Substitutions in a nanobody against an AlpA family phage regulatory protein

The target is an AlpA family phage regulatory protein from Parashewanella spongiae.

Target sequence: MTMKQSAIIASMLKKQQPERLIRITEMTVLLGIHRSTLNRRVKRKQFPKPKVGANNRTLGWPVSVYNKWLKQASD

Starting nanobody, numbered sequentially along the chain: QVQLVESGGGLVQPGGRLRLSCAASGFTSSIKYWQWYRQSPGTERELVAAIKRNRNMIDYGDSVKGRFTISRDNAKTTVYLEMNSLKPEDTATYYCSALELMEKYWGRGTQVTVSS

Predicted complex (target, then binder):
């Protein structure tokens, strides 16, 4: 957990990954929740929609989308 | 130096109530996402409640919905967990957590014991 977070932070500091995706497994670790809870929050619009690939497979969230959600003031 | 300090744990009877507090210090920016977790021996740490600062998004673990309330004090960097109708199953070490970007900060935990 800590090593993954360090690698992700290092990538952000390099400003290399506007298209870097946080995978669903990584997101569950960051938020401390089960996958089913995360999926429910997305469906209820309580968390941003991920990018979706072929066969409706969840690809993940761009880091910029996650940061915006984390920092977002009230709309 | 970032610190999270939990308080308010203790021993209570079933059906009792407790209020946990988590005071934050040393943050250079406002904390955007607060969480309470708990862990019993032999189990994984589980999310109890979460609150996002500016959207008032609030989430609860399924086993505590309707009994626990997370809140925060806008004037202080403090988050609370109000625990009502406590059950022996709620016995655990409770941890406060704050998420700043992708860095998660943890308190040392406070023990809650609900005696049968």
């Amino acid at each position: 957990m800590t090593m993954k977070q360090s690698a992700i932070i290092a990538s952000m500091l390099k400003k290399q990954q506007p298209e870097r995706l946080i995978r669903i497994t990584e997101m569950t670790v960051l938020l401390g929740i089960h996958r089913s809870t995360l999926n429910r929050r997305v469906k209820r619009k309580q968390f941003p929609k991920p990018k979706v690939g072929a066969n409706n497979r969840t690809l993940g969230w761009p880091v910029s989308v996650y940061n915006k959600w984390l920092k977002q003031a009230s709309d | 130096q970032v610190q999270l300090v939990e308080s308010g744990g203790g021993l209570v009877q079933p059906g009792g109530r407790l209020r946990l507090s988590c005071a934050a210090s040393g943050f250079t920016s406002s904390i955007k996402y607060w969480q309470w977790y708990r862990q019993s021996p032999g189990t994984e740490r589980e999310l109890v409640a979460a609150i996002k600062r500016n959207r008032n998004m609030i989430d609860y673990g399924d086993s505590v919905k309707g009994r626990f309330t997370i809140s925060r004090d806008n004037a202080k960097t403090t988050v609370y967990l109000e625990m009502n109708s406590l059950k022996p199953e709620d016995t655990a070490t409770y941890y406060c957590s704050a998420l700043e970007l992708m860095e998660k900060y943890w308190g040392r935990g406070t023990q809650v014991t609900v005696s049968s």

Nothing here was measured experimentally; the structures and the effects on binding are all computational predictions.

The first candidate carries N54->S in CDR2 and L101->S in CDR3, and our model estimates that the pair boosts binding. Serine 54 rests against the target's A73 just as the asparagine did. At binder position 101, the backbone hydrogen bond to target Y66 survives, while the leucine's nonpolar contact with target N67 becomes a hydrogen bond. A hydroxyl is a natural partner for that amide and may explain the gain, though the two substitutions are not separated. Both enter the baseline, the best design so far.

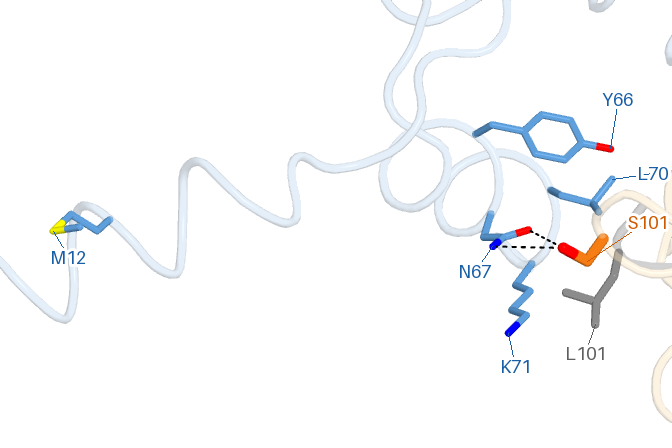
L101->S near target Y66 and N67, with the old side chain in gray, the new one in orange and target residues in blue. The close-ups each come from a single predicted structure, whose polar contacts are dashed; the description keeps to bonds found in a majority of the models.

K32->Q in CDR1 together with M102->L in CDR3 is expected to raise affinity over that baseline. Glutamine 32 lies against target L70 and K71 as the lysine did, but without bringing a positive charge up to K71. Leucine 102 keeps the methionine's contacts with target I22 and Y66 and exchanges L30 for V63, so it stays in hydrophobic company. Either change could be responsible, and both are carried forward.

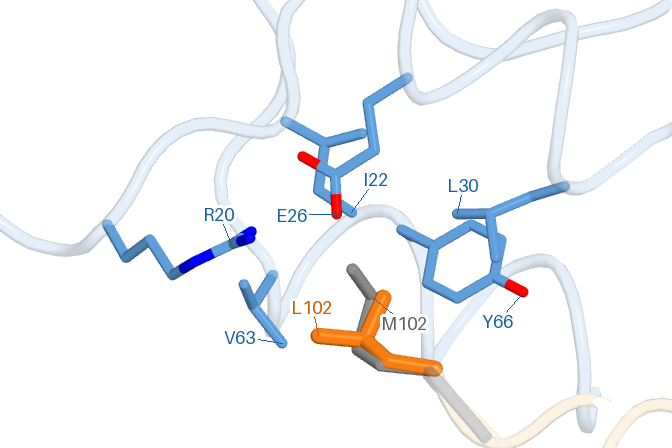
M102->L among target I22, L30, V63 and Y66.

For S54->Q alone, the predicted verdict is an equivalent binder. In the current baseline, serine 54 touches target A73 and makes hydrogen bonds with Q72 and S74. Glutamine keeps only the A73 contact, and binder Y33 moves from target L31 to W69. Those hydrogen bonds, near the end of the target chain, apparently count for little. The serine stays.

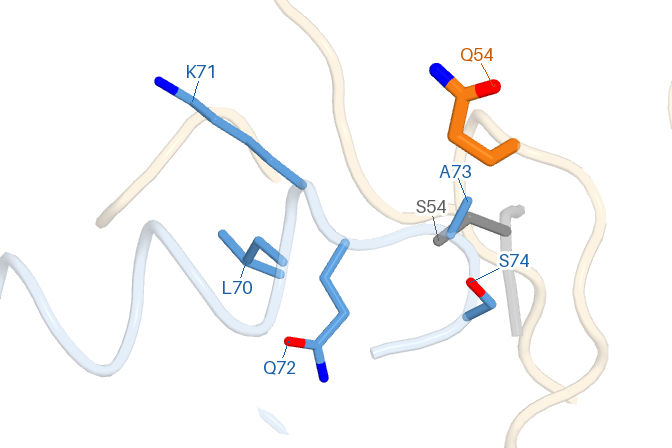
S54->Q beside target Q72, A73 and S74.

What M57->G in CDR2 does to computed binding is improve it. The methionine lay against target W69, whereas glycine only grazes S74. Removing a hydrophobic contact seems an odd way to gain, but binder Y33 now leaves target L31 for W69, and binder K52 picks up a hydrogen bond to the backbone of target Q72. Perhaps the methionine was crowding its neighbors. The glycine joins the baseline.

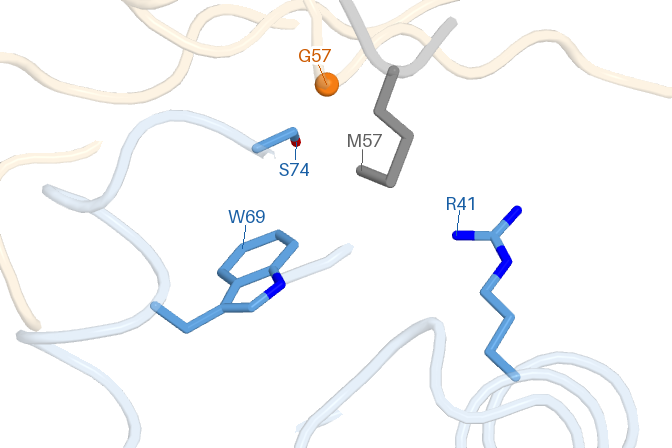
M57->G near target W69 and S74.

Compared with the baseline, the candidate carrying G57->I and, in CDR3, L99->V shows a large loss of predicted affinity. The model cannot place it reliably on the target, so there are no new contacts to read. Valine may be too short to reach target L30 as leucine 99 does, or isoleucine may crowd position 57. Neither is kept.

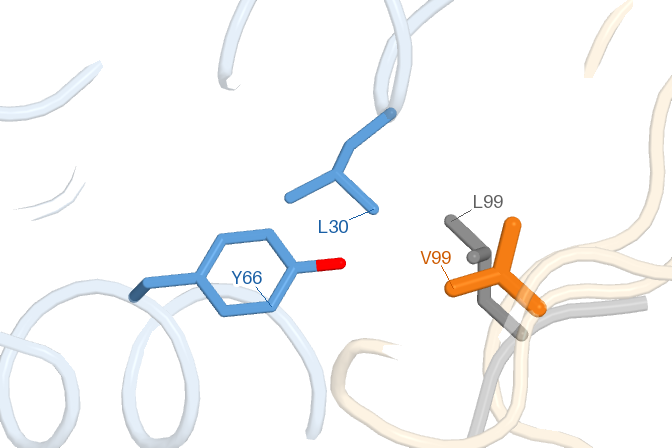
L99->V near target L30 and Y66.

Our model estimates that I58->T in CDR2 with E103->T in CDR3 strengthens binding. Neither position touches the target consistently, before or after, so the contacts do not explain the result. Both threonines are carried forward.

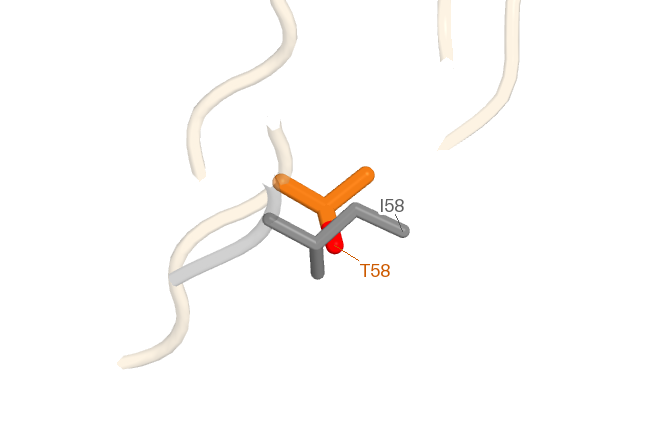
I58->T, with no target residue close enough to be drawn.

R53->K, R55->G and G57->T in CDR2, combined with L102->I in CDR3, are expected to raise affinity. Binder position 53 stays clear of the target. Positions 55 and 57 had no lasting contact in the baseline; now glycine 55 brushes target A73, and threonine 57 brushes A73, S74 and D75. Isoleucine 102 holds on to target I22 and Y66 but lets go of V63. These small shifts single out no cause, although threonine, branched like isoleucine, is evidently acceptable at 57. All four enter the baseline.

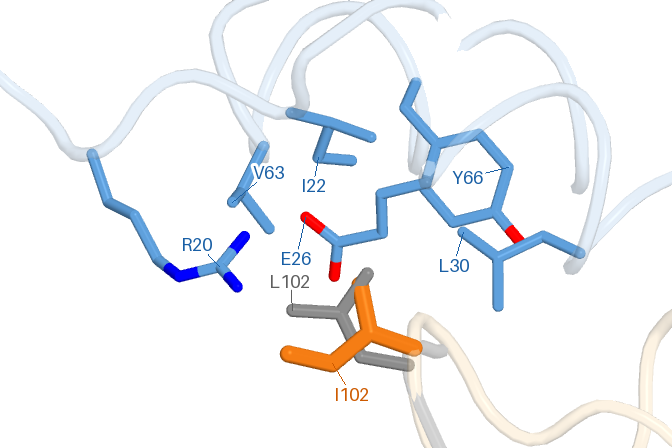
L102->I among target I22, V63 and Y66.

The next candidate pairs K52->L in CDR2 with L99->A, and the predicted verdict is a severely impaired binder, with no dependable bound structure. In the baseline, lysine 52 lies along target W69 and L70 and hydrogen bonds to the backbone of W69 and Q72, at the end of a helix. Leucine can imitate the greasy stem but not the amino group, and alanine 99 probably falls short of target L30. The baseline is unchanged.

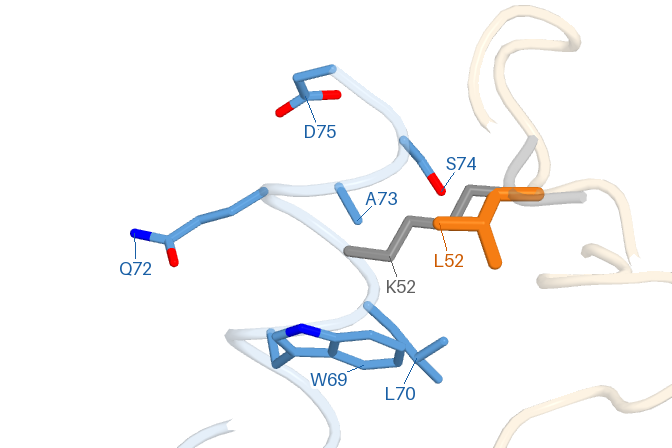
K52->L near target W69, L70 and Q72.

The effect of G55->F with L99->Y is to reduce computed binding sharply. Phenylalanine 55 meets target Q72 and A73, where glycine hardly touched, and tyrosine 99 keeps the L30 contact while adding hydrogen bonds to the backbone of target V29 and L30. But binder K104 loses its own bond to the L30 backbone, and binder I102 slides from target I22 to L30. The new contacts seem to come at the expense of better ones, and the pair is dropped.

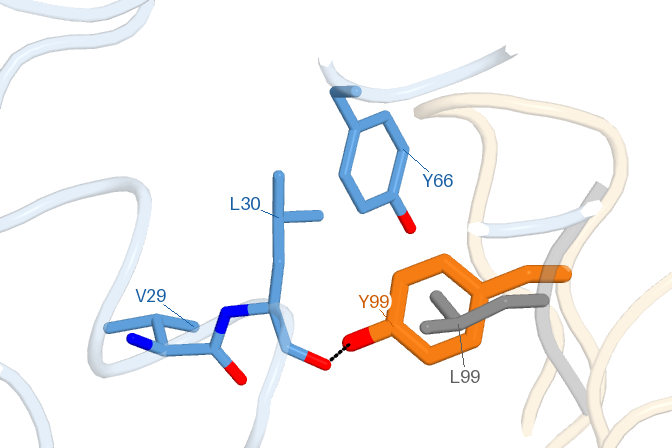
L99->Y beside target V29, L30 and Y66.

Against the baseline, the candidate with K52->R, S54->N, G55->S and S101->T shows a steep fall in predicted affinity. Arginine 52 retains the contacts with target W69 and L70 and the bond to the W69 backbone, but misses Q72. Asparagine 54 still touches target A73, and serine 55 gains a hydrogen bond to target D75. Threonine 101 preserves the serine's bonds and fits more closely against target Y66 and N67. The missing Q72 bond is a suspect, but the contacts scarcely account for so large a loss. None of the four is retained.

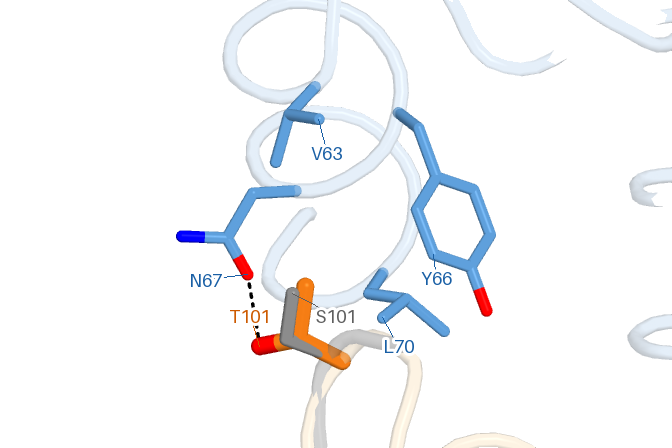
S101->T beside target Y66 and N67.

Our model estimates that D59->K, in CDR2, greatly diminishes binding. The aspartate forms a salt bridge with target R41, and with lysine there the model finds no convincing complex. The likely reason is that an attraction has been replaced by two positive charges facing each other. The aspartate stays.

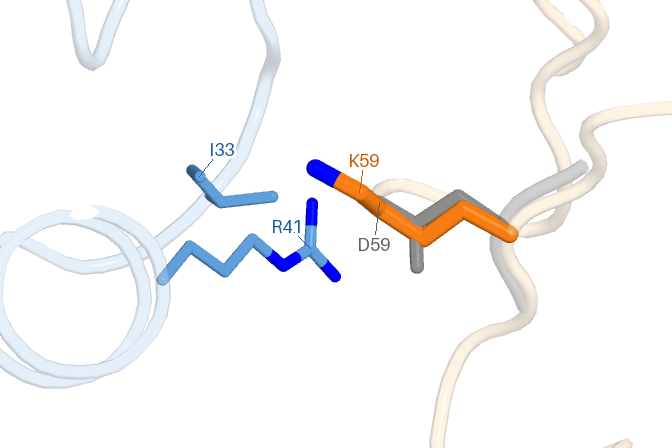
D59->K near target I33 and R41, with the variant laid onto the earlier design's pose.

Q32->L with D59->Q is expected to lower affinity. Leucine 32 touches target L70 and K71 as the glutamine did. Glutamine 59 still lies against target R41 and hydrogen bonds to it, but the salt bridge is gone. A neutral partner for the arginine plausibly preserves the binding mode while holding less well, though the leucine may contribute to the loss. Neither is adopted.

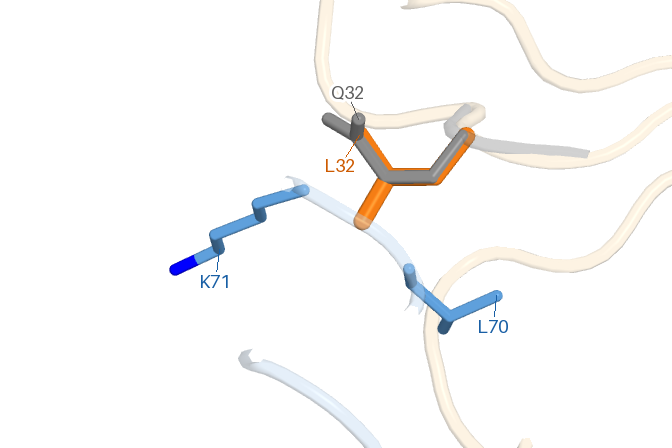
Q32->L beside target L70 and K71.

For Q32->A with K52->W, the prediction is a much poorer binder. Alanine 32 gives up target L70 and K71 and touches S74 instead. Tryptophan 52 covers target L31, W69 and L70 but makes neither of the lysine's backbone bonds. Around it, binder Y33 abandons target W69 and L70 for L31, and framework Y37 loses target G32. The bulky ring may be pushing the interface out of register, and the baseline stands.

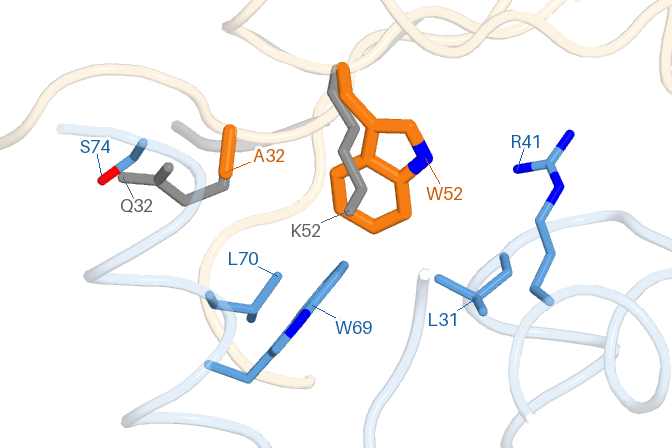
K52->W and Q32->A near target L31, W69, L70 and S74, with the old binder laid onto the new pose.

What Q32->L with K52->I does to modelled binding is weaken it greatly. Leucine 32 keeps target L70 and K71 and adds S74. Isoleucine 52 touches target W69, A73 and S74 but loses L70 and the backbone bonds, and binder Y33 trades target W69 for L31. The same leucine accompanied a milder loss earlier, which casts suspicion on position 52, where nonpolar contact alone seems insufficient. The pair is discarded.

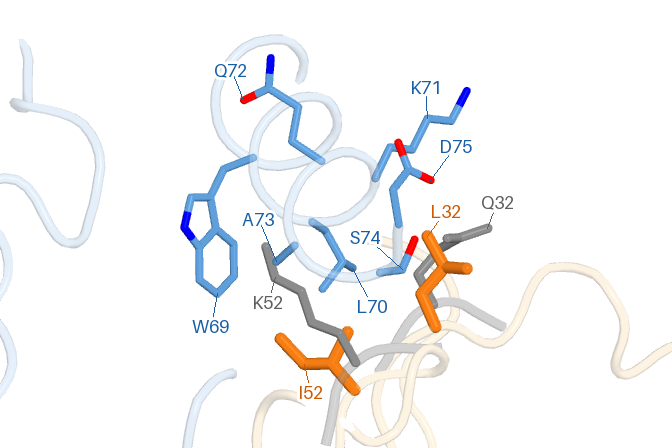
K52->I and Q32->L along target W69 to S74.

Relative to the baseline, the candidate carrying Q35->V in CDR1 and G55->L shows a large drop in predicted affinity, and its placement on the target is uncertain. Glutamine 35 hydrogen bonds to the backbone of target L30 and L31, which a valine side chain cannot do. Leucine 55 also adds bulk where glycine just skimmed target A73, so the blame cannot be divided. Neither goes forward.

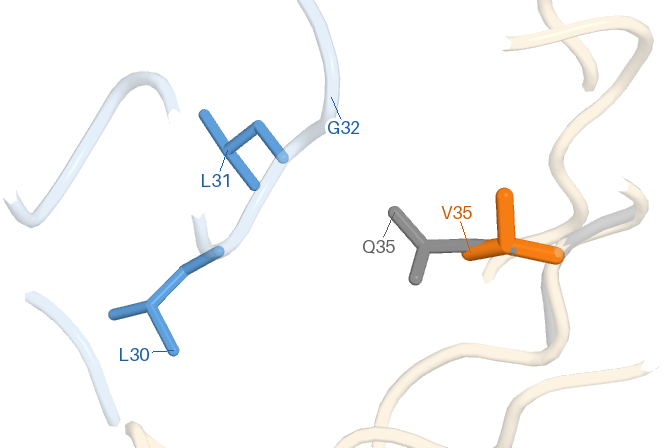
Q35->V near target L30, L31 and G32, with the variant laid onto the earlier design's pose.

Our model estimates that S101->R on its own weakens binding severely. The backbone bond from binder position 101 to target Y66 remains, but the hydrogen bond to N67 goes, the nanobody shifts on the target, and binder I102 loses target I22. A long, charged side chain probably fits badly against this helix and displaces the loop. The serine is kept.

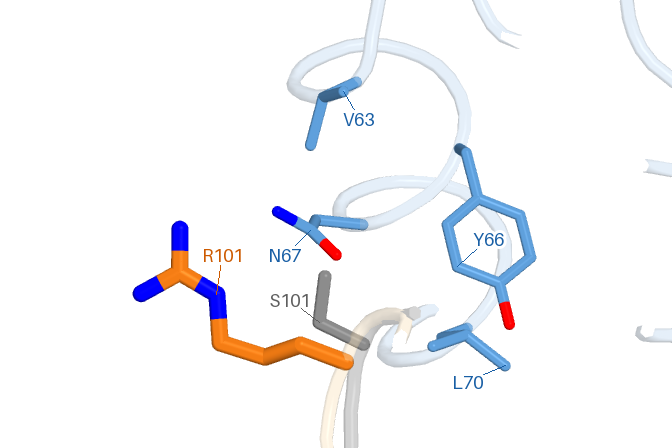
S101->R beside target Y66 and N67.

D59->T is expected to lower affinity drastically, and no trustworthy complex emerges. Threonine brings no positive charge to target R41, so repulsion cannot be the whole story at this position. It lacks the aspartate's negative charge and probably cannot reach the arginine as glutamine did. The baseline keeps D59.

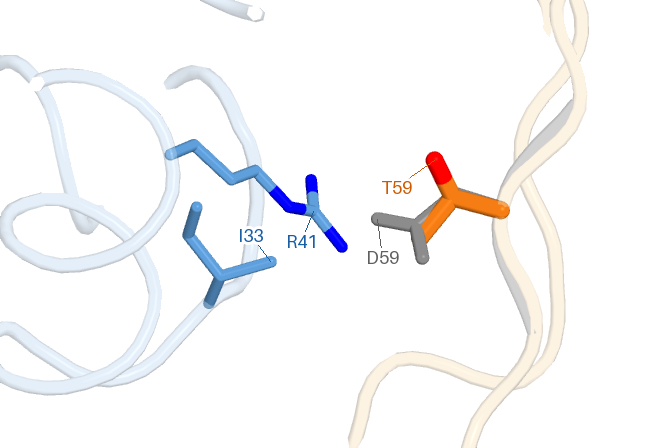
D59->T near target I33 and R41, with the variant laid onto the earlier design's pose.

For K52->G with L99->M, the computed verdict is a heavily impaired binder that the model cannot position with any assurance. Glycine removes the whole side chain that lay along target W69 and L70 and bonded to the backbone there. Methionine is a fairly mild replacement for the leucine against target L30, so position 52 is the likelier cause, though that is an inference. Both are set aside.

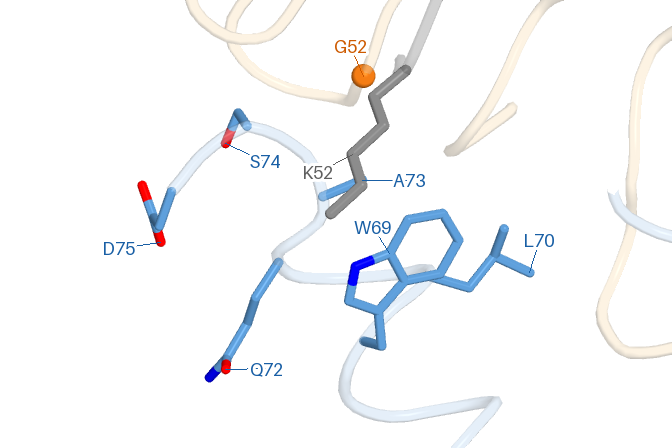
K52->G near target W69, L70 and Q72.

The effect of Q32->K with S101->G is a large reduction in predicted binding, again without a reliable bound structure. Lysine 32 restores a positive charge near target K71, although the starting design docked with it there. Glycine 101 removes the hydroxyl available to target N67 and may loosen the loop that presents binder I102. The baseline is unchanged.

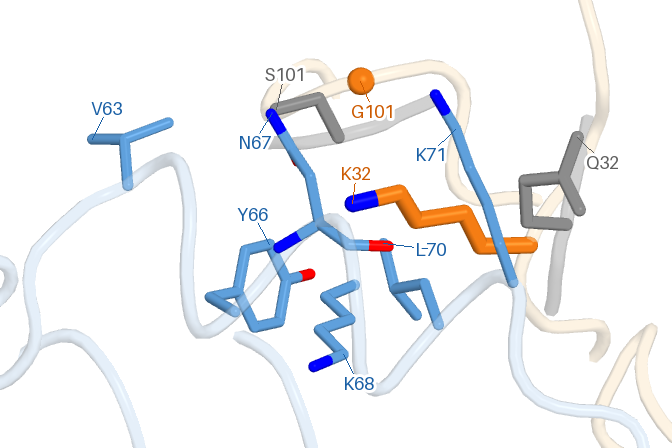
S101->G and Q32->K near target Y66, N67, L70 and K71, with the variant laid onto the earlier design's pose.

The best design overall is therefore the seventh candidate, which differs from the start by K32->Q, R53->K, N54->S, R55->G, M57->T, I58->T, L101->S, M102->I and E103->T. It is predicted to bind far better than the starting nanobody, and its interface is modelled with confidence.

Final sequence: QVQLVESGGGLVQPGGRLRLSCAASGFTSSIQYWQWYRQSPGTERELVAAIKKSGNTTDYGDSVKGRFTISRDNAKTTVYLEMNSLKPEDTATYYCSALESITKYWGRGTQVTVSS

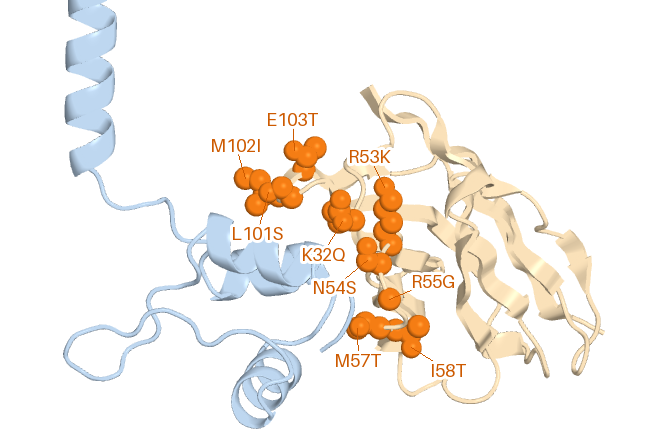
The whole final complex, with the target in pale blue, the binder in pale orange and the side chains that differ from the start as orange spheres.

For this target, the predictions favor hydrophobic contacts held in register by well-placed polar groups. The clearest preferences, each supported by single substitutions, are an aspartate at binder position 59 to pair with target R41, and a small hydrogen-bonding residue at 101, ideally serine, for target Y66 and N67. Lysine 52 offers both a nonpolar stem for target W69 and L70 and an amino group for the nearby backbone, and leucine 99 covers target L30. Every candidate replacing either is predicted to bind far worse, though always alongside other changes.

Around these, the favored binder has isoleucine or leucine at 102 against target I22 and Y66, tyrosine 33 against W69 and L70, and a neutral glutamine 32 beside L70 and K71. Binder Q35 and K104 supply hydrogen bonds to the target backbone from V29 to L31, and framework Y37 and L47 rest against target G32. Position 54 accepts serine or glutamine, while 55 and 57 seem to do best when small. The predictions argue against removing or reversing the charge at 59, putting arginine at 101, swapping lysine 52 for a nonpolar residue, and adding bulk at 55 or 99 merely to make more contact.